The target is cold-shock protein.

Target sequence: MTQGTVKWFNAEKGFGFIAPDEGGPDVFVHYSAIDAPGFRSLDEDQQVSFESSQGSKGPQADVVRAL

Starting minibinder sequence: SVRELRRGTRRVRRLVARAARRARANPSDKVLLYLAALAVWQAANRVEDELDRVERRGDSGRDRRDIARLERNLDTLGALMAEILAVLAELDQ

This is the structural model for those sequences.
């Protein structure tokens, strides 16, 4: 798991971007990757832990948890 | 179908190219890259769903060709996502 900061998240469209704390390009996050009960959303500047992959769909967050 | 998904990917590729040109010309247009990223992600999900369906169905010669086409399509979409993220990083400098 890597740590990062939510750059922005659009709750209506259900996606956003995470800036990894260690640097590198932003990572795409879809709301379905958010590991939380209830409404899955993130806030700007929120600290998160996440796993990312370069899988067949390119770089994206596979799971995101609020810190 | 495999053909319809390929046409969809071609449309998304053009969307990404246009979004990248617009955002480089005027950084306030980088919202177009954000929207393009969602379109790429959605297209990739559709290709992946079809790939799973064909793989479960069988191992005929036709199925093997369809799998290869879908895998190449998915590779294209993954590369488009990487390109979007690279352009966004360039603009943040």
């Amino acid at each position: 798991m890597t740590q990062g900061t939510v750059k922005w998240f659009n709750a209506e469209k259900g996606f956003g971007f995470i800036a990894p704390d260690e640097g590198g390009p932003d990572v795409f996050v879809h709301y379905s990757a958010i590991d939380a009960p209830g409404f899955r959303s993130l806030d700007e500047d929120q600290q998160v832990s996440f796993e990312s992959s370069q899988g067949s769909k390119g770089p994206q967050a596979d799971v995101v948890r609020a810190l | 179908s495999v053909r319809e998904l390929r046409r969809g990917t071609r449309r998304v590729r053009r969307l990404v190219a246009r979004a990248a040109r617009r955002a480089r010309a005027n950084p306030s247009d980088k919202v177009l890259l954000y929207l393009a990223a969602l379109a790429v992600w959605q297209a990739a999900n559709r290709v992946e769903d079809e790939l799973d369906r064909v793989e479960r169905r069988g191992d005929s010669g036709r199925d093997r060709r369809d799998i290869a086409r879908l895998e190449r399509n998915l590779d294209t979409l993954g590369a488009l996502m990487a390109e979007i993220l690279a352009v966004l990083a360039e603009l943040d400098q």

Every structure and every effect on binding that we discuss is computed, not measured.

## Design 1: L74N

We begin on the binder's third helix with L74N, and predicted binding is unchanged. Leu74 rests against the target's Ser56 and Lys57. Asparagine lets go of Lys57 but hydrogen-bonds to Ser56, as the binder's Glu48 now does too. The gains may simply offset the loss, and the starting design remains the current lead.

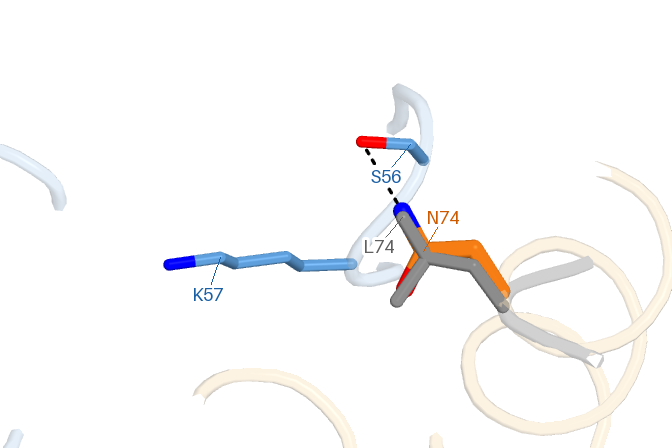
L74N beside target Ser56 and Lys57, with the old side chain in gray, the new one in orange and target residues in blue. The close-ups each come from a single predicted structure, whose polar contacts are dashed; the text counts only contacts that most of the models share.

## Design 2: L38I

L38I, on the second helix, reduces predicted binding. Leu38 sits against the target's Phe15, whereas the isoleucine variant cannot be placed on the target with confidence. Isoleucine is just as hydrophobic, but it branches closer to the backbone, so shape may matter here.

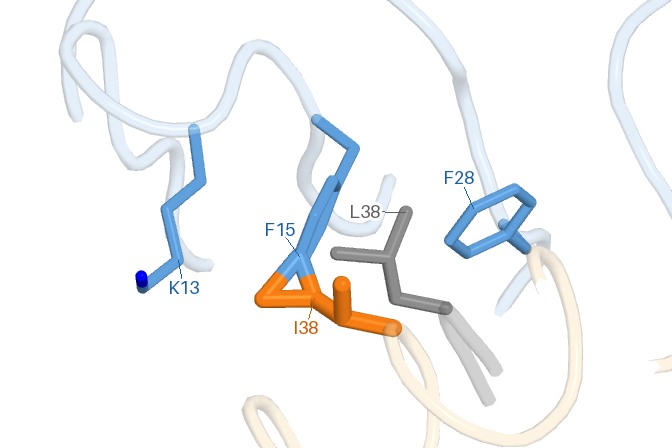
L38I with target Lys13, Phe15 and Phe28.

## Design 3: Y34V

One turn earlier on that helix, Y34V is expected to hurt. Tyr34 lies across the target's Trp8, Phe15 and Phe17, and hydrogen-bonds to Trp8. Valine yields no reliable model of the complex, and is probably too short to cover this aromatic patch.

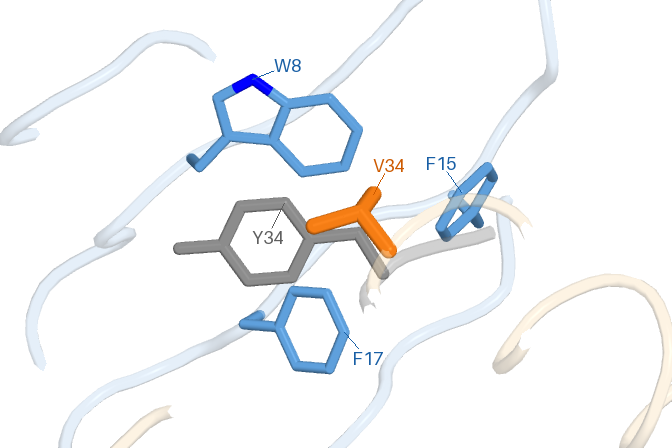
Y34V alongside target Trp8, Phe15 and Phe17.

## Design 4: A37Y

With A37Y, also on the second helix, predicted binding is improved. Alanine reaches only the target's Phe28, while tyrosine reaches both Phe28 and Phe17. Nearby, the binder's Met81 shifts from target Phe28 to Lys57. The ring plausibly covers hydrophobic surface that a methyl group cannot, and this design becomes the current lead.

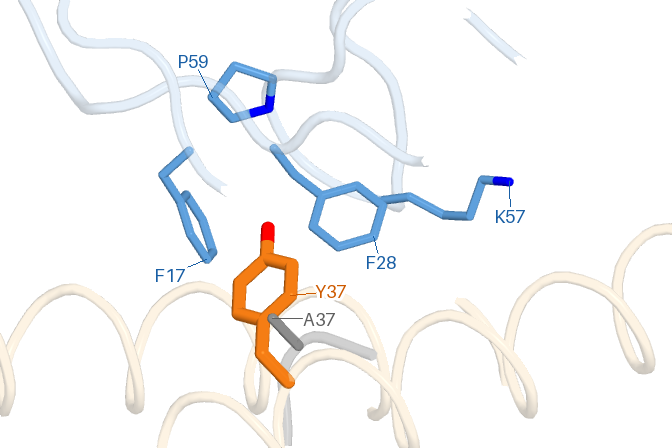
A37Y among target Phe17, Phe28, Lys57 and Pro59.

## Design 5: Y34F

Back at position 34, Y34F makes predicted binding much weaker. Notice how little changes: the ring that meets the target's Trp8, Phe15 and Phe17 stays, and only the hydroxyl goes. The hydrogen bond to Trp8 could be the reason, but without a dependable structure for the variant, we can only infer that.

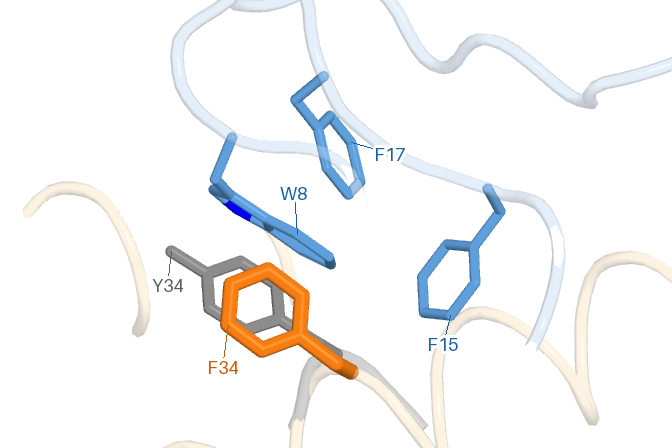
Y34F laid onto the earlier design's pose, with target Trp8, Phe15 and Phe17.

## Design 6: G78Y

G78Y puts a ring on the third helix, and predicted binding is reduced. Glycine only grazes the target's Ser56, while tyrosine presses against Ser56 and Lys57. The binder's Val31 also gains contact with target Trp8, and its Tyr37 hydrogen-bonds to the Lys57 backbone. However, binder Ala44 and Glu48 stop packing against Lys57, and Leu74 leaves Ser56. The added bulk may disturb how this target loop sits.

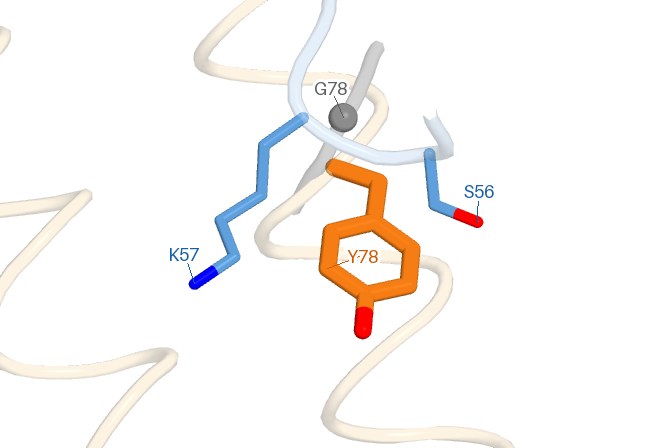
G78Y next to target Ser56 and Lys57.

## Design 7: L85N

Further along the third helix, L85N is expected to hurt badly. In the current lead, Leu85 touches the target's Phe17; with asparagine, the binder's placement becomes uncertain. A polar amide is presumably a poor partner for that nonpolar surface.

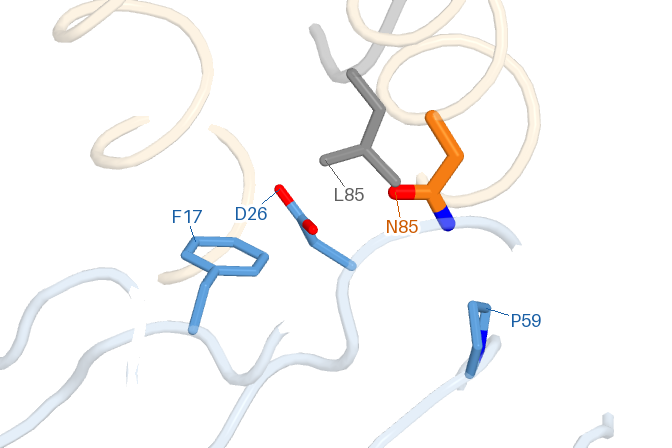
L85N with target Phe17, Asp26 and Pro59.

## Design 8: W41K

Predicted binding is sharply reduced by W41K, on the second helix. Trp41 does two jobs, lying against the target's Phe28 and His30 and hydrogen-bonding to Gln60. Lysine gives no trustworthy complex, likely because a flexible, charged chain cannot replace a broad, flat ring.

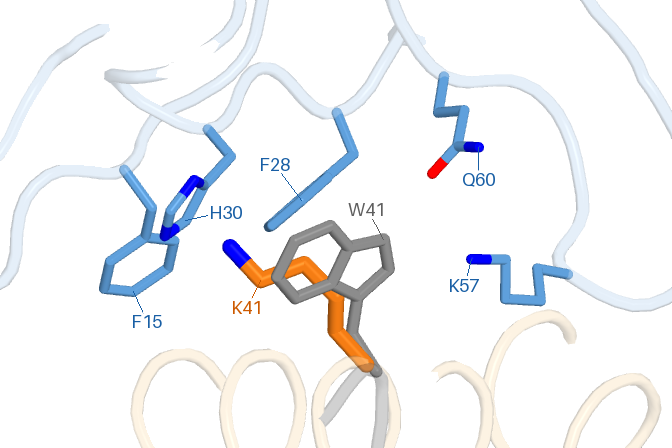
W41K laid onto the earlier design's pose, with target Phe15, Phe28, His30, Lys57 and Gln60.

## Design 9: A20V

Over on the first helix, A20V is expected to help. Neither residue keeps a steady contact with the target, and the only interface change is that binder Leu85 leaves target Phe17. The contacts don't explain this gain. The current lead now carries A20V/A37Y.

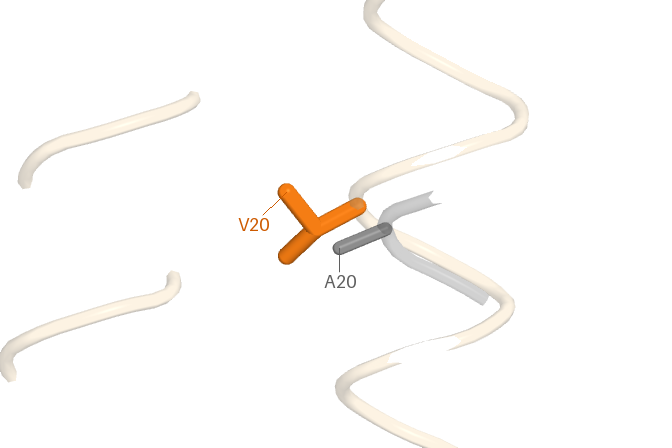
A20V, with no target residue close enough to be drawn.

## Design 10: M81E

M81E introduces a negative charge on the third helix, and predicted binding is far weaker. Met81 lies against the target's Lys57, so you might imagine glutamate forming a salt bridge, yet no convincing bound arrangement emerges. Perhaps stripping water from a carboxylate costs more here than that pairing could repay.

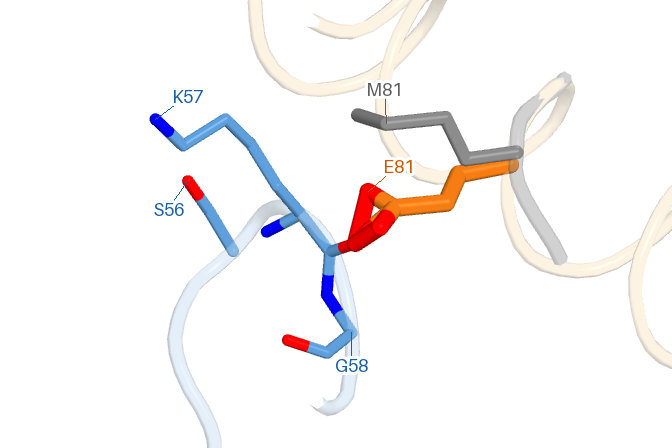
M81E near target Ser56, Lys57 and Gly58.

## Design 11: N45S

N45S, on the second helix, leaves predicted binding about the same. Serine, like asparagine, hydrogen-bonds to the target's Lys57, which suggests that either polar group will serve. Elsewhere, binder Leu38 and Leu85 lose contact with target Lys13 and Pro59 respectively, and binder Asp92 loses its salt bridge to target Lys7. The current lead keeps Asn45.

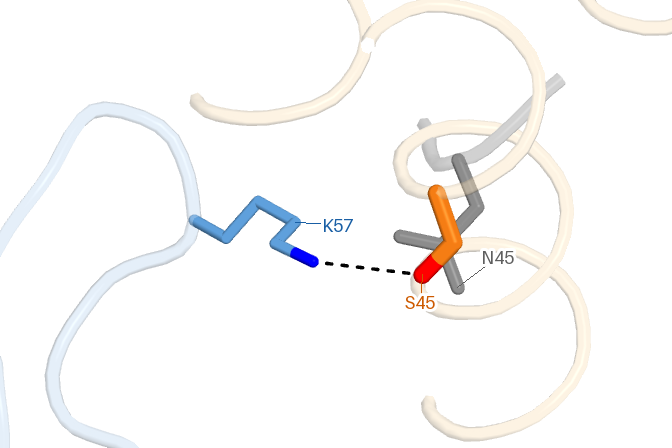
N45S beside target Lys57.

## Design 12: L38F

Returning to position 38, we find predicted binding much stronger with L38F. Leucine in the current lead touches the target's Lys13, Phe15 and Phe28. Phenylalanine keeps just the two aromatic partners, and binder Tyr34 gives up Phe15. A flat ring probably fits those partners better than either leucine or isoleucine does. This mutation joins the current lead.

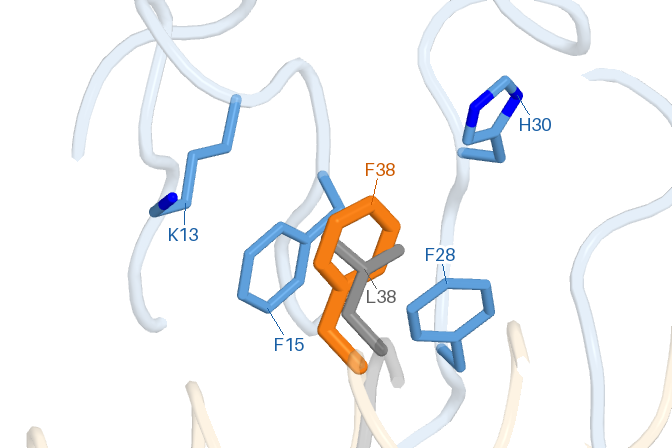
L38F among target Lys13, Phe15, Phe28 and His30.

## Design 13: M81K

M81K brings a positive charge to position 81, with predicted binding essentially unchanged. Methionine's packing against the target's Lys57 gives way to a hydrogen bond with that residue's backbone. Meanwhile, binder Tyr37 and Asn45 lose their hydrogen bonds to Lys57, and Ala44 loses its contact. Lysine's long, methionine-like stem may explain why it is tolerated where glutamate is not. Met81 stays.

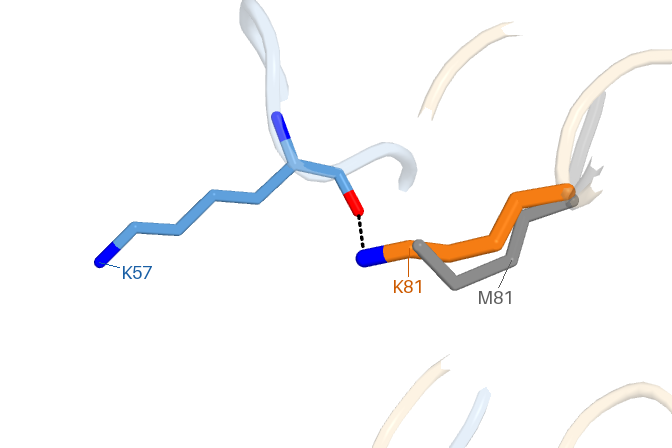
M81K next to target Lys57.

## Design 14: E83I

E83I, on the third helix, is expected to neither help nor hurt. Neither glutamate nor isoleucine engages the target consistently, which may be why such different chemistry matters so little. The mutation is not carried forward.

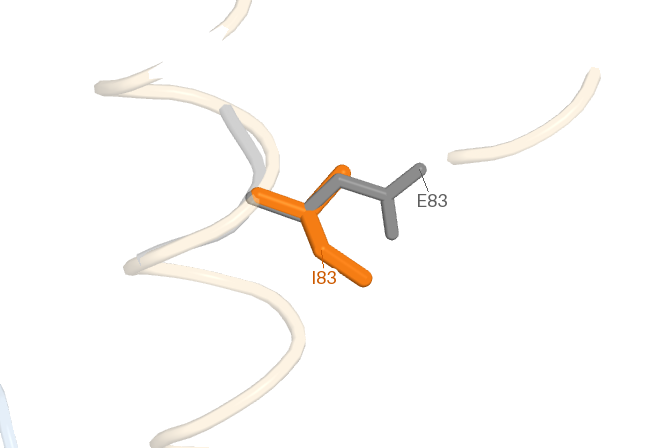
E83I, with no target residue near enough to show.

## Design 15: Y37L

With Y37L, predicted binding is greatly reduced. In the current lead, Tyr37 spans the target's Phe17 and Phe28 and hydrogen-bonds to the backbone of Lys57. The leucine variant has no well-defined position on the target. Taken with the original alanine, this suggests that the site favors tyrosine's ring, its hydroxyl or both over a simple nonpolar side chain.

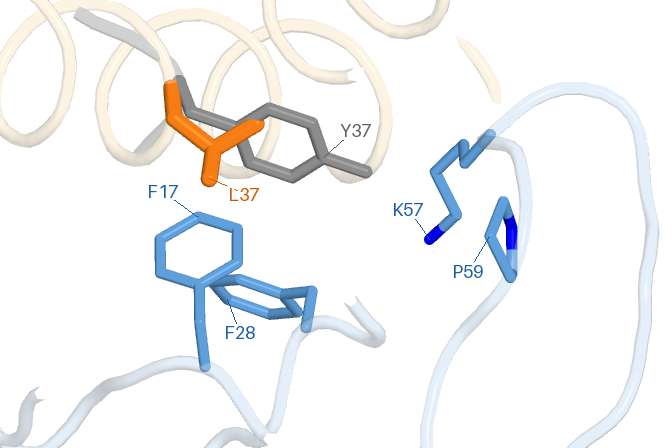
Y37L laid onto the earlier design's pose, with target Phe17, Phe28, Lys57 and Pro59.

## Design 16: A44W

Predicted binding holds steady with A44W, on the second helix. Tryptophan contacts the target's Lys57, as alanine does, but binder Glu48 loses its salt bridge to that lysine. There seems to be room for bulk without any net benefit, and the current lead retains alanine.

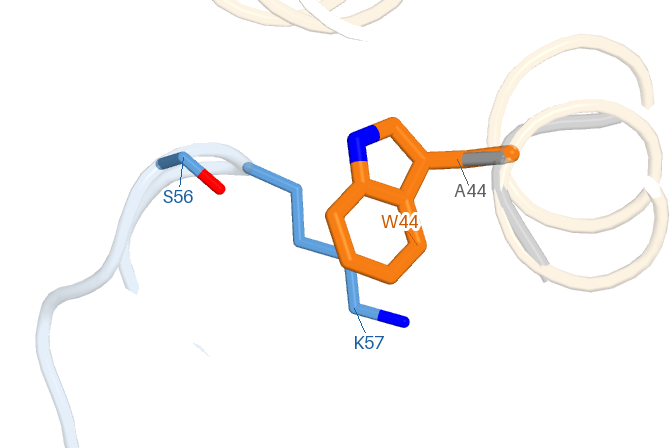
A44W alongside target Ser56 and Lys57.

## Design 17: L85I

L85I makes no appreciable difference to predicted binding. Leu85 now rests on the target's Pro59, while isoleucine merely brushes Phe17, Pro25 and Asp26. Recall asparagine at this position: staying hydrophobic appears to matter more than any particular contact. Leucine remains in the current lead.

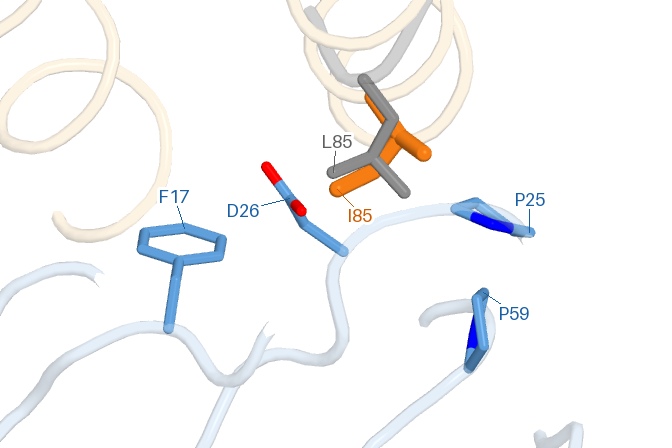
L85I with target Phe17, Pro25, Asp26 and Pro59.

## Design 18: Y34Q

Y34Q leaves predicted binding far weaker. Tyrosine touches the target's Trp8 and Phe17, and glutamine keeps only Trp8. Binder Phe38 picks up target His30, and binder Leu85 moves from target Pro59 to Phe17, apparently without compensating. Since valine and phenylalanine also fall short, this position seems to need the ring and its polar tip together.

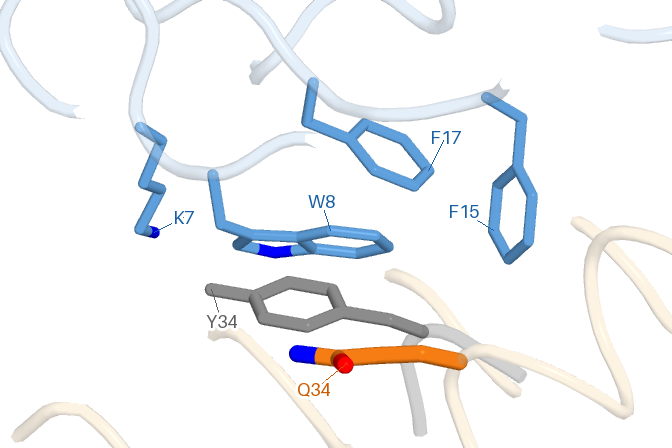
Y34Q among target Lys7, Trp8, Phe15 and Phe17.

## What this target wants

The best design overall is design 12, carrying A20V/A37Y/L38F. Its interface is confidently modelled, and its predicted binding is much stronger than the starting design's.

Final sequence: SVRELRRGTRRVRRLVARAVRRARANPSDKVLLYLAYFAVWQAANRVEDELDRVERRGDSGRDRRDIARLERNLDTLGALMAEILAVLAELDQ

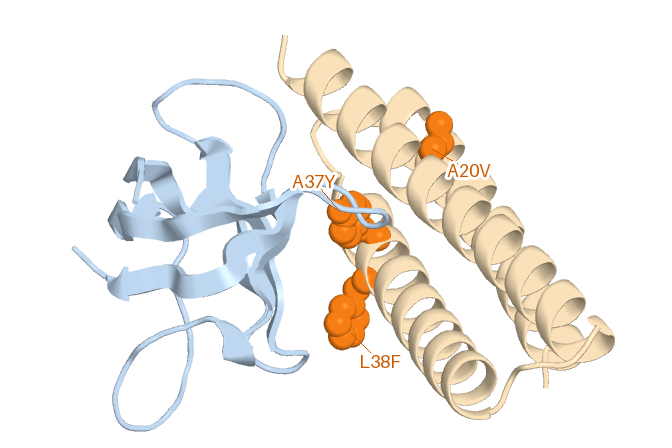
The whole final complex, with the target in pale blue, the binder in pale orange and side chains that differ from the start as orange spheres.

So what do the predictions favor? Above all, they favor aromatic side chains on the binder's second helix, facing the exposed rings of the target's strands. Binder Tyr34 covers target Trp8 and Phe17, Tyr37 covers Phe17 and Phe28, Phe38 covers Phe15 and Phe28, and Trp41 covers Phe28 and His30. Tyr37 and Trp41 also supply hydrogen bonds, to the target's Lys57 backbone and Gln60 respectively.

Around that core, there is more freedom. Near the target's Lys57, binder position 45 accepts asparagine or serine, position 44 alanine or tryptophan, and position 81 a long methionine or lysine. Position 85 favors a hydrophobic residue such as leucine or isoleucine. Away from the interface, valine is preferred to alanine at position 20.

The predictions argue against replacing Tyr34, Tyr37 or Trp41, and against isoleucine at binder position 38, tyrosine at 78, glutamate at 81 and asparagine at 85. In these designs, an added ring is expected to help where it meets the target's own rings, and offers no predicted gain beside the target's Ser56 and Lys57.